How can a small helical protein grip a surface that mixes greasy patches with charged side chains? Burying nonpolar groups pays only if the shapes match, and burying a charge is costly without a partner. The target here, a DNA-binding regulator of the ArsR family, poses this problem to an 80-residue binder with two helices. Every structure and outcome below comes from computation, and none has been confirmed by experiment.

Target: MTKPVAARLCRSVTTASDLLKLIANANRLALVCYLMEQEAQVGELEAELRIPQPSLSQQLSILREAGAIACRRDGKTMIYSVADPRVEQIVLRLREIFDGLEDVTGRNGGNRPSSGVMPDLMPDLMFD

Starting binder: SSSEEILEILEEVLLQGIAILAKEHMEFLKELRARNGGKDDDDSIDELEERAEKYFDKRTDALFEIFEKAVIAIEEAEES

Predicted structure:
């Protein structure tokens, strides 16, 4: 008795874990979210998502090698787009969760309460 | 059946954890860029972003480790 789309994507623990690990990086998730809305060149991705090099190129390579995104040449430009429907389905589920987090908390009006991760990270990073 | 239901719950918990960590990381980067006012002191901002990425990657790895251990334990219990 199978019901949810997410449960079918996880028909084996190894497959589910691999797909989820692929998009469980903040930069890779942001890249896929953006590319689901519109295809883009690398320069647009860097400007819109503010992912610094060399991390941007590394994350695009990981996604492309896994088949989650593809690129095509358009003149002198390389255009990236989403290529794996399973990745799209997982990201759609994650976006639903994102929307639920904003509704439940009501905290995201630009006023961010401190989280346990942010205080520990901020003091160390600011002094170096 | 009951193992399958538990595994579906674990998957949902994992997805929630991934979303929370990604959201916190993205919000940190947004605040970092807003403080810098679009003026890029490349070295200091790049270093902060790199450290944040390593921090959140470590948290994400720990989440997957817990999830994978939980799945193994459920599968072992089912065989008993």
């Amino acid at each position: 008795m199978t019901k949810p789309v997410a449960a079918r994507l996880c028909r084996s623990v190894t497959t589910a874990s691999d797909l989820l690990k692929l998009i469980a990086n903040a930069n890779r998730l942001a890249l896929v979210c953006y590319l689901m809305e519109q295809e883009a060149q690398v320069g647009e991705l860097e400007a819109e998502l503010r992912i610094p090099q060399p991390s941007l190129s590394q994350q695009l390579s990981i996604l492309r090698e896994a088949g989650a995104i593809a690129c095509r040449r358009d003149g002198k430009t390389m255009i990236y787009s989403v290529a794996d429907p399973r990745v799209e389905q997982i990201v759609l589920r994650l976006r639903e969760i994102f929307d639920g987090l904003e509704d439940v908390t009501g905290r995201n009006g630009g006023n961010r309460p401190s989280s346990g991760v942010m205080p520990d990270l901020m003091p160390d990073l600011m002094f170096d | 059946s009951s193992s399958e239901e538990i595994l579906e719950i674990l998957e949902e918990v994992l997805l929630q954890g991934i979303a929370i960590l990604a959201k916190e990381h993205m919000e940190f980067l947004k605040e970092l860029r807003a403080r810098n006012g679009g003026k890029d002191d490349d070295d200091s901002i790049d270093e902060l972003e790199e450290r944040a990425e390593k921090y959140f990657d470590k948290r994400t790895d720990a989440l997957f480790e817990i999830f994978e251990k939980a799945v193994i334990a459920i599968e072992e219990a089912e065989e008993s």

Each step mutates the best design so far and is compared with it. Mutations carry forward only where stated.

## Step 1

Problem: Binder Ala22 grazes target Leu29 and Phe98, while Glu79 has no steady contact. Do A22L and E79A reduce predicted affinity?

Solution: No, it seems to increase, and both are kept. Leu22 packs against target Ala24, Asn25 and Leu29, probably filling space that alanine leaves empty. Ala79 makes no contact, though its share cannot be separated.

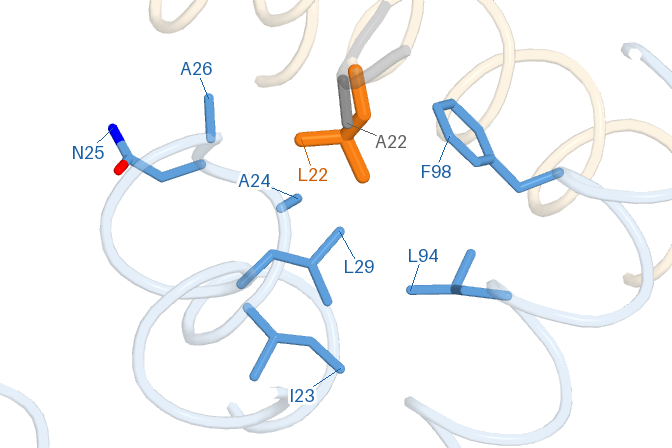
A22L near target Ala24, Asn25, Leu29 and Phe98, with the old side chain gray, the new one orange and the target blue. In every panel, a dashed line is a polar contact in that particular model; some don't hold up in repeat predictions, and the text doesn't count them.

## Step 2

Problem: Binder Glu12 forms a salt bridge with target Arg93, and Leu29 brushes target Ala26 and Asn27. How does the E12V, L29F variant fare?

Solution: Far worse in the prediction, which finds no reliable binding arrangement. Losing the charge pair, adding a bulky ring, or both could be responsible.

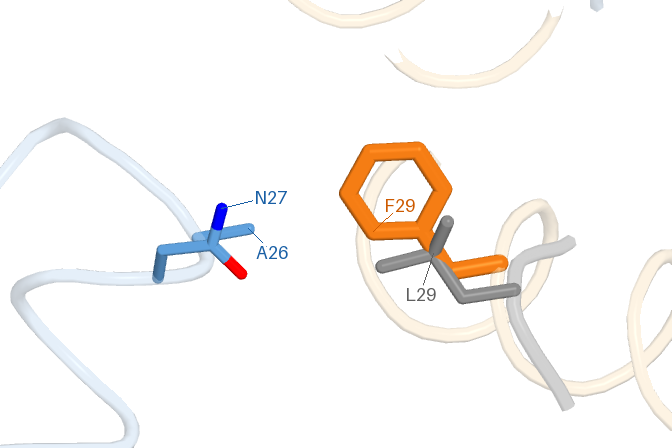
L29F beside target Ala26 and Asn27.

## Step 3

Problem: Binder Glu11 lies against target Val5 and Ala6, hydrogen bonding to the latter's backbone, and Ile20 rests on target Leu101. With E11L and I20A, is the binder predicted to become less sticky?

Solution: No, much stickier, and both carry forward. The binder shifts, Leu11 settles on target Ala16, and Ala20 only skims Leu101. Leucine plausibly suits this nonpolar spot better than a carboxylate, although trimming position 20 may also help.

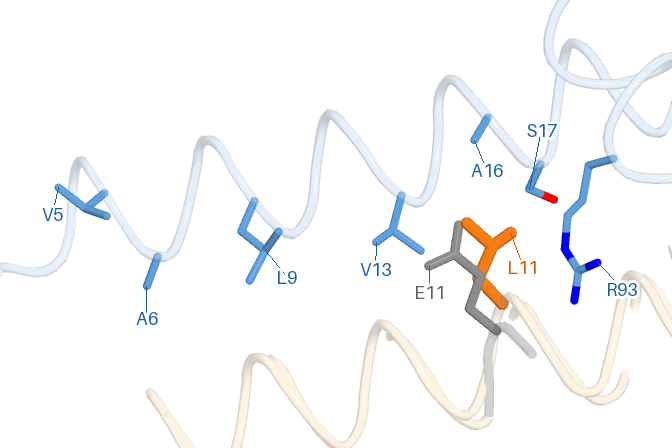
E11L among target Val5, Ala6, Val13 and Ala16.

## Step 4

Problem: Binder Phe64 covers target Leu20, Lys21 and Ala24, while Val71 grazes target Val13 and Thr14. Does the F64H, V71L variant bind more tightly?

Solution: No, less tightly, according to the model. His64 hydrogen bonds to the backbone of target Ser17 and keeps Lys21, but leaves Leu20 and Ala24. Leu71 makes only glancing contacts, and binder Glu68 loses its salt bridge to Lys21. The new hydrogen bond may be poor payment for the lost packing.

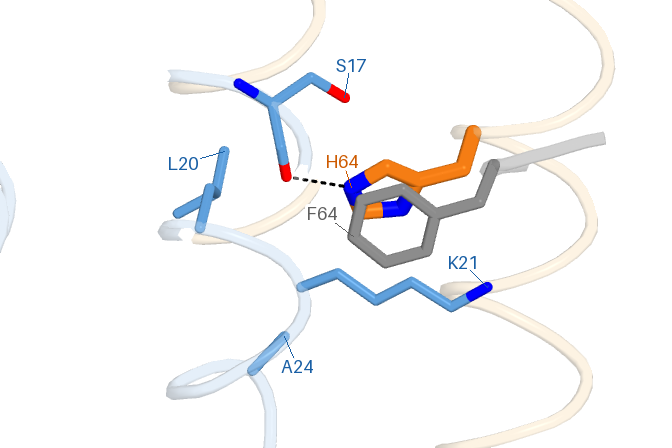
F64H near target Ser17, Leu20, Lys21 and Ala24.

## Step 5

Problem: Binder Glu68 pairs with target Lys21 but also sits near target Asp18, and Ala79 has no steady partner. Would E68S and A79I be a step backward?

Solution: No, the prediction is more like standing still. Neither new residue holds a contact. Removing an attraction and a repulsion together may roughly cancel.

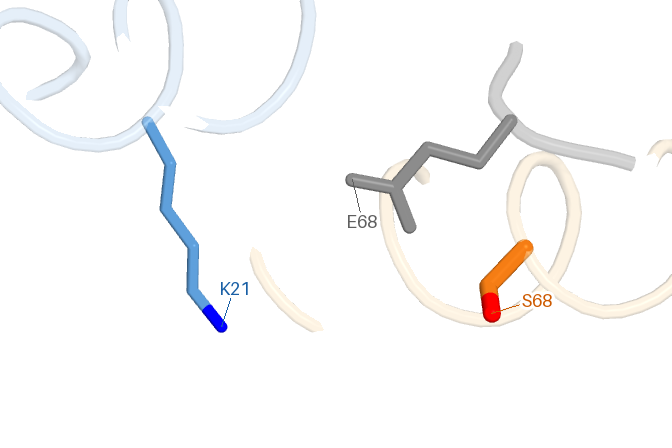
E68S near target Lys21.

## Step 6

Problem: Binder Leu11 packs against target Ala16, and Glu75 against target Cys10. What is the effect of L11F and E75V?

Solution: Neutral: predicted binding is about unaltered. The binder shifts, but both replacements keep the same partners. Position 11 apparently tolerates another large nonpolar side chain.

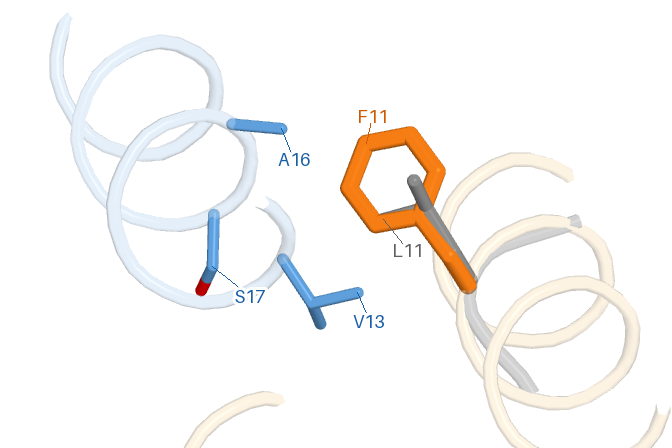
L11F beside target Val13, Ala16 and Ser17.

## Step 7

Problem: Binder Ala20 skims target Leu101, while Lys23 lies across target Phe98 and Leu101. Do A20V and K23S reduce affinity?

Solution: No, computed affinity seems steady. Val20 packs on Leu101, while Ser23 retains only Phe98. One position may make up for what the other gives away.

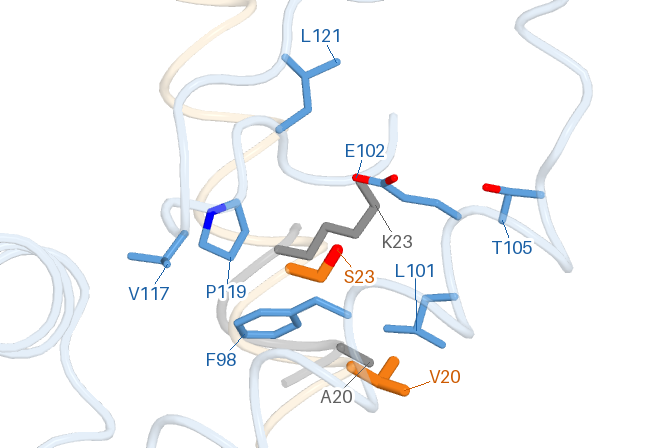
K23S and A20V near target Phe98 and Leu101.

## Step 8

Problem: Binder Leu11 rests on target Ala16, and Glu53 hydrogen bonds to target Asn25. How does the L11V, E53L variant compare?

Solution: It is predicted to fare far worse. In a shifted arrangement, Val11 meets target Ala6 instead, and Leu53 just brushes target Ala26 and Asn27. Valine may be too short to reach Ala16, but the lost hydrogen bond could matter too.

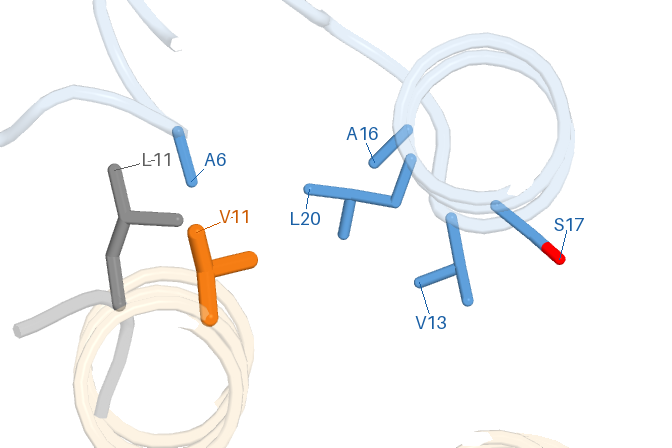
L11V among target Ala6, Val13 and Ala16.

## Step 9

Problem: Binder His25 touches target Ala26, and Ala34 has no steady contact. Do H25W and A34D make the binder less sticky?

Solution: No, stickier in the model, and both are kept. Trp25 spans target Asn25 and Ala26, and Asp34 forms a salt bridge with target Arg50. The binder also shifts, bringing its Phe28 and Phe56 onto target Met122. The broader ring and the charge pair are both plausible contributors.

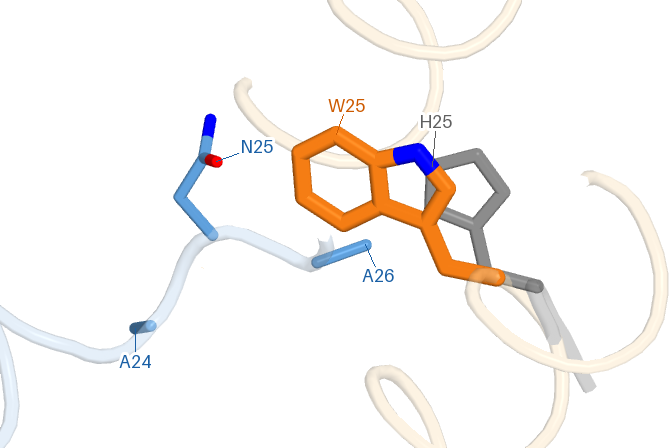
H25W beside target Ala24, Asn25 and Ala26.

## Step 10

Problem: Binder Glu8 has no steady partner, while Met26 nestles against target Ala26, Leu29 and Ala30. Is the E8K, M26F variant expected to bind more tightly?

Solution: No, much less tightly. Neither new residue holds a contact. A rigid ring may not fit where flexible methionine does, though the charge reversal could also contribute.

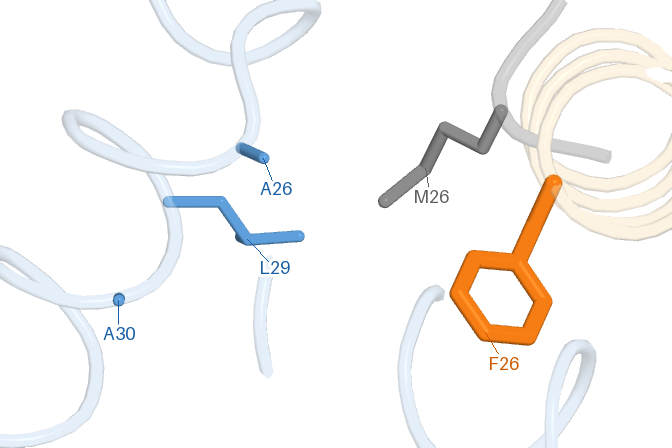
M26F near target Ala26, Leu29 and Ala30.

## Step 11

Problem: Binder Ile18 packs on target Leu20, and Phe64 on target Leu20, Lys21 and Ala24. Would I18L and F64I be a step backward?

Solution: Yes, predicted binding worsens greatly. Leu18 merely grazes Ala24, Ile64 no longer reaches it, and binder Glu4, Leu7 and Leu11 lose contacts as the binder shifts. Shape appears to matter here, since both mutations keep the side chains nonpolar.

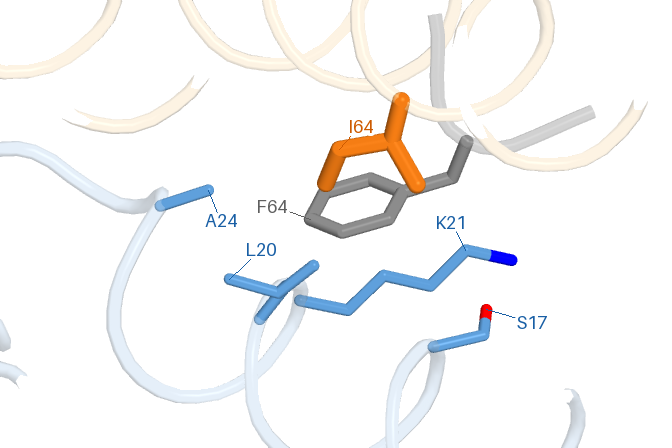
F64I beside target Leu20, Lys21 and Ala24.

## Step 12

Problem: Binder Met26 contacts target Ala26, Leu29 and Ala30, while Leu63 has no steady target contact. What effect do M26F and L63A have?

Solution: Strongly unfavourable: modelled binding suffers. Phe26 touches Ala26 and Leu29 but misses Ala30, and binder Arg33 loses hydrogen bonds to target Asn27 and Arg50. M26F is common to this step and step 10, making it the likely cause, although it is never tested alone.

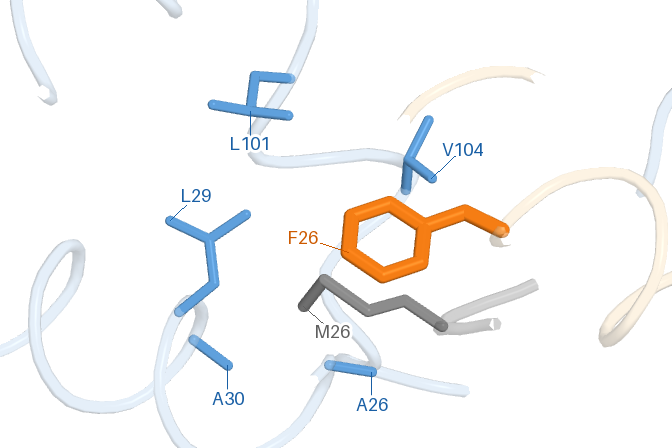
M26F among target Ala26, Leu29, Ala30 and Leu101.

## Step 13

Problem: Binder Gln16 lies on target Ile97, and Thr60 brushes target Ala24. Do Q16Y and T60I lower predicted affinity?

Solution: No, it seems steady. Tyr16 keeps Ile97 and Ile60 packs on Ala24, but binder Phe28 and Phe56 lose target Met122. The gains and losses may balance.

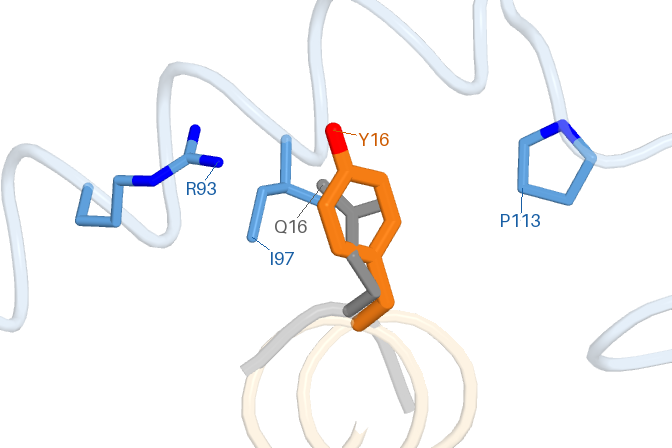
Q16Y near target Arg93 and Ile97.

## Step 14

Problem: Binder Leu15 packs against target Leu20, and Glu24 against target Leu121. How does the L15I, E24Q variant fare?

Solution: About equally, by prediction. Ile15 lightly touches target Leu20, Arg93, Leu94 and Ile97, and Gln24 grazes Leu121. The contacts do not explain why looser packing costs so little.

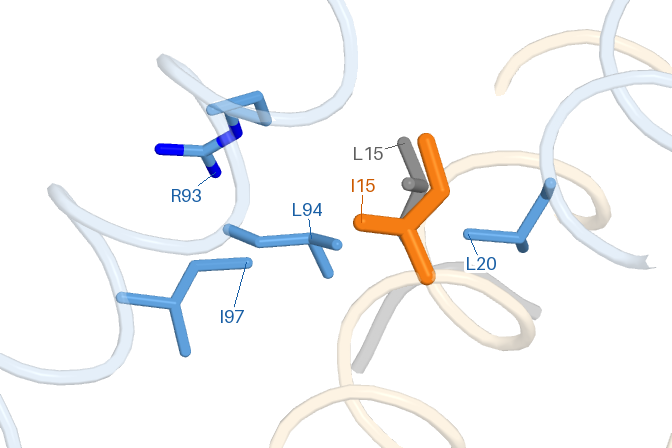
L15I among target Leu20, Arg93, Leu94 and Ile97.

## Step 15

Problem: Binder Glu53 now only skims target Asn25 and Gln59, while Phe64 covers target Leu20, Lys21 and Ala24. With E53Q and F64N, does the binder become less sticky?

Solution: Yes, far less in the prediction, with no reliable bound arrangement. Small, polar asparagine probably cannot replace the ring. Every variant lacking Phe64 ranks lower, though each carries a second mutation.

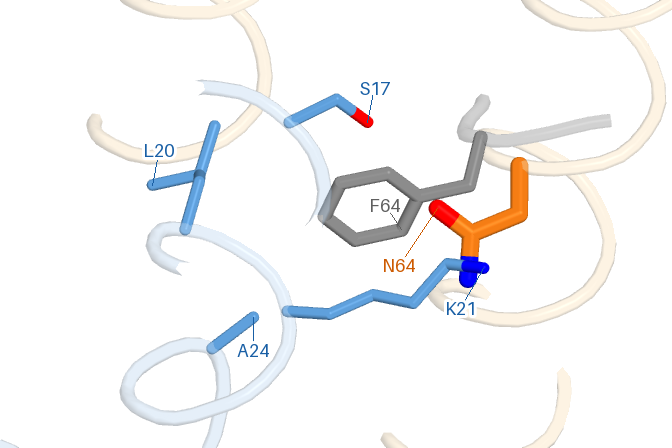
F64N laid onto the earlier design's pose, near target Leu20, Lys21 and Ala24.

## Step 16

Problem: Binder Trp25 spans target Asn25 and Ala26, and Phe56 rests on target Met122. Does the W25A, F56V variant bind more tightly?

Solution: No, it is expected to bind less tightly. Ala25 scarcely reaches Ala26, and Val56 has no steady contact. Either lost aromatic surface could explain the decline.

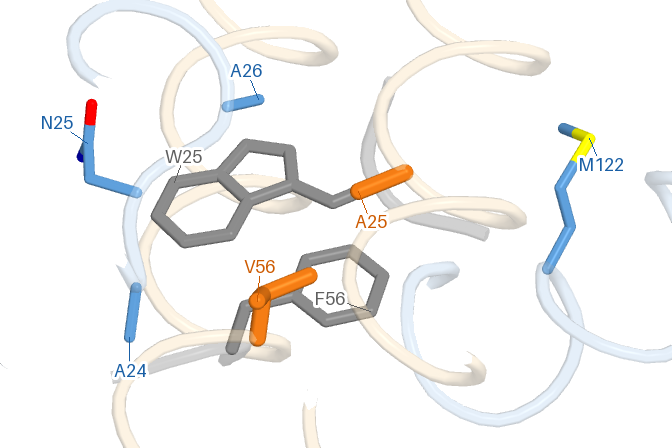
W25A and F56V near target Asn25, Ala26 and Met122.

## What the target wants

The best design overall comes from step 9 and carries E11L, I20A, A22L, H25W, A34D and E79A. It ranks far above the start, with a confidently predicted interface.

Final binder: SSSEEILEILLEVLLQGIAALLKEWMEFLKELRDRNGGKDDDDSIDELEERAEKYFDKRTDALFEIFEKAVIAIEEAEAS

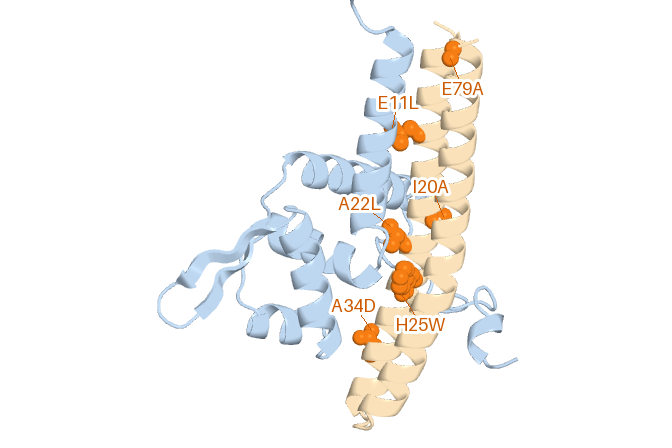
The whole final complex, with the target pale blue, the binder pale orange and the side chains that differ from the start as orange spheres.

The predictions favor well-fitted nonpolar side chains along the binder's first helix: leucine or phenylalanine at 11 against target Ala16, isoleucine at 18 against target Leu20, and Leu22, Trp25 and flexible Met26 around the target stretch from Ala24 to Ala30. On the second helix, they favor Phe64 over target Leu20, Lys21 and Ala24. The best design also pairs binder Glu12 with target Arg93 and binder Asp34 with target Arg50.

Binder positions 15, 16, 20, 23, 24, 60, 68, 75 and 79 tolerate the substitutions tried. Because mutations come in pairs, individual credit remains an inference, but the predictions argue against phenylalanine at 26, valine at 11, smaller or polar residues at 64, stripping the rings from 25 and 56 together, and combining E12V with L29F.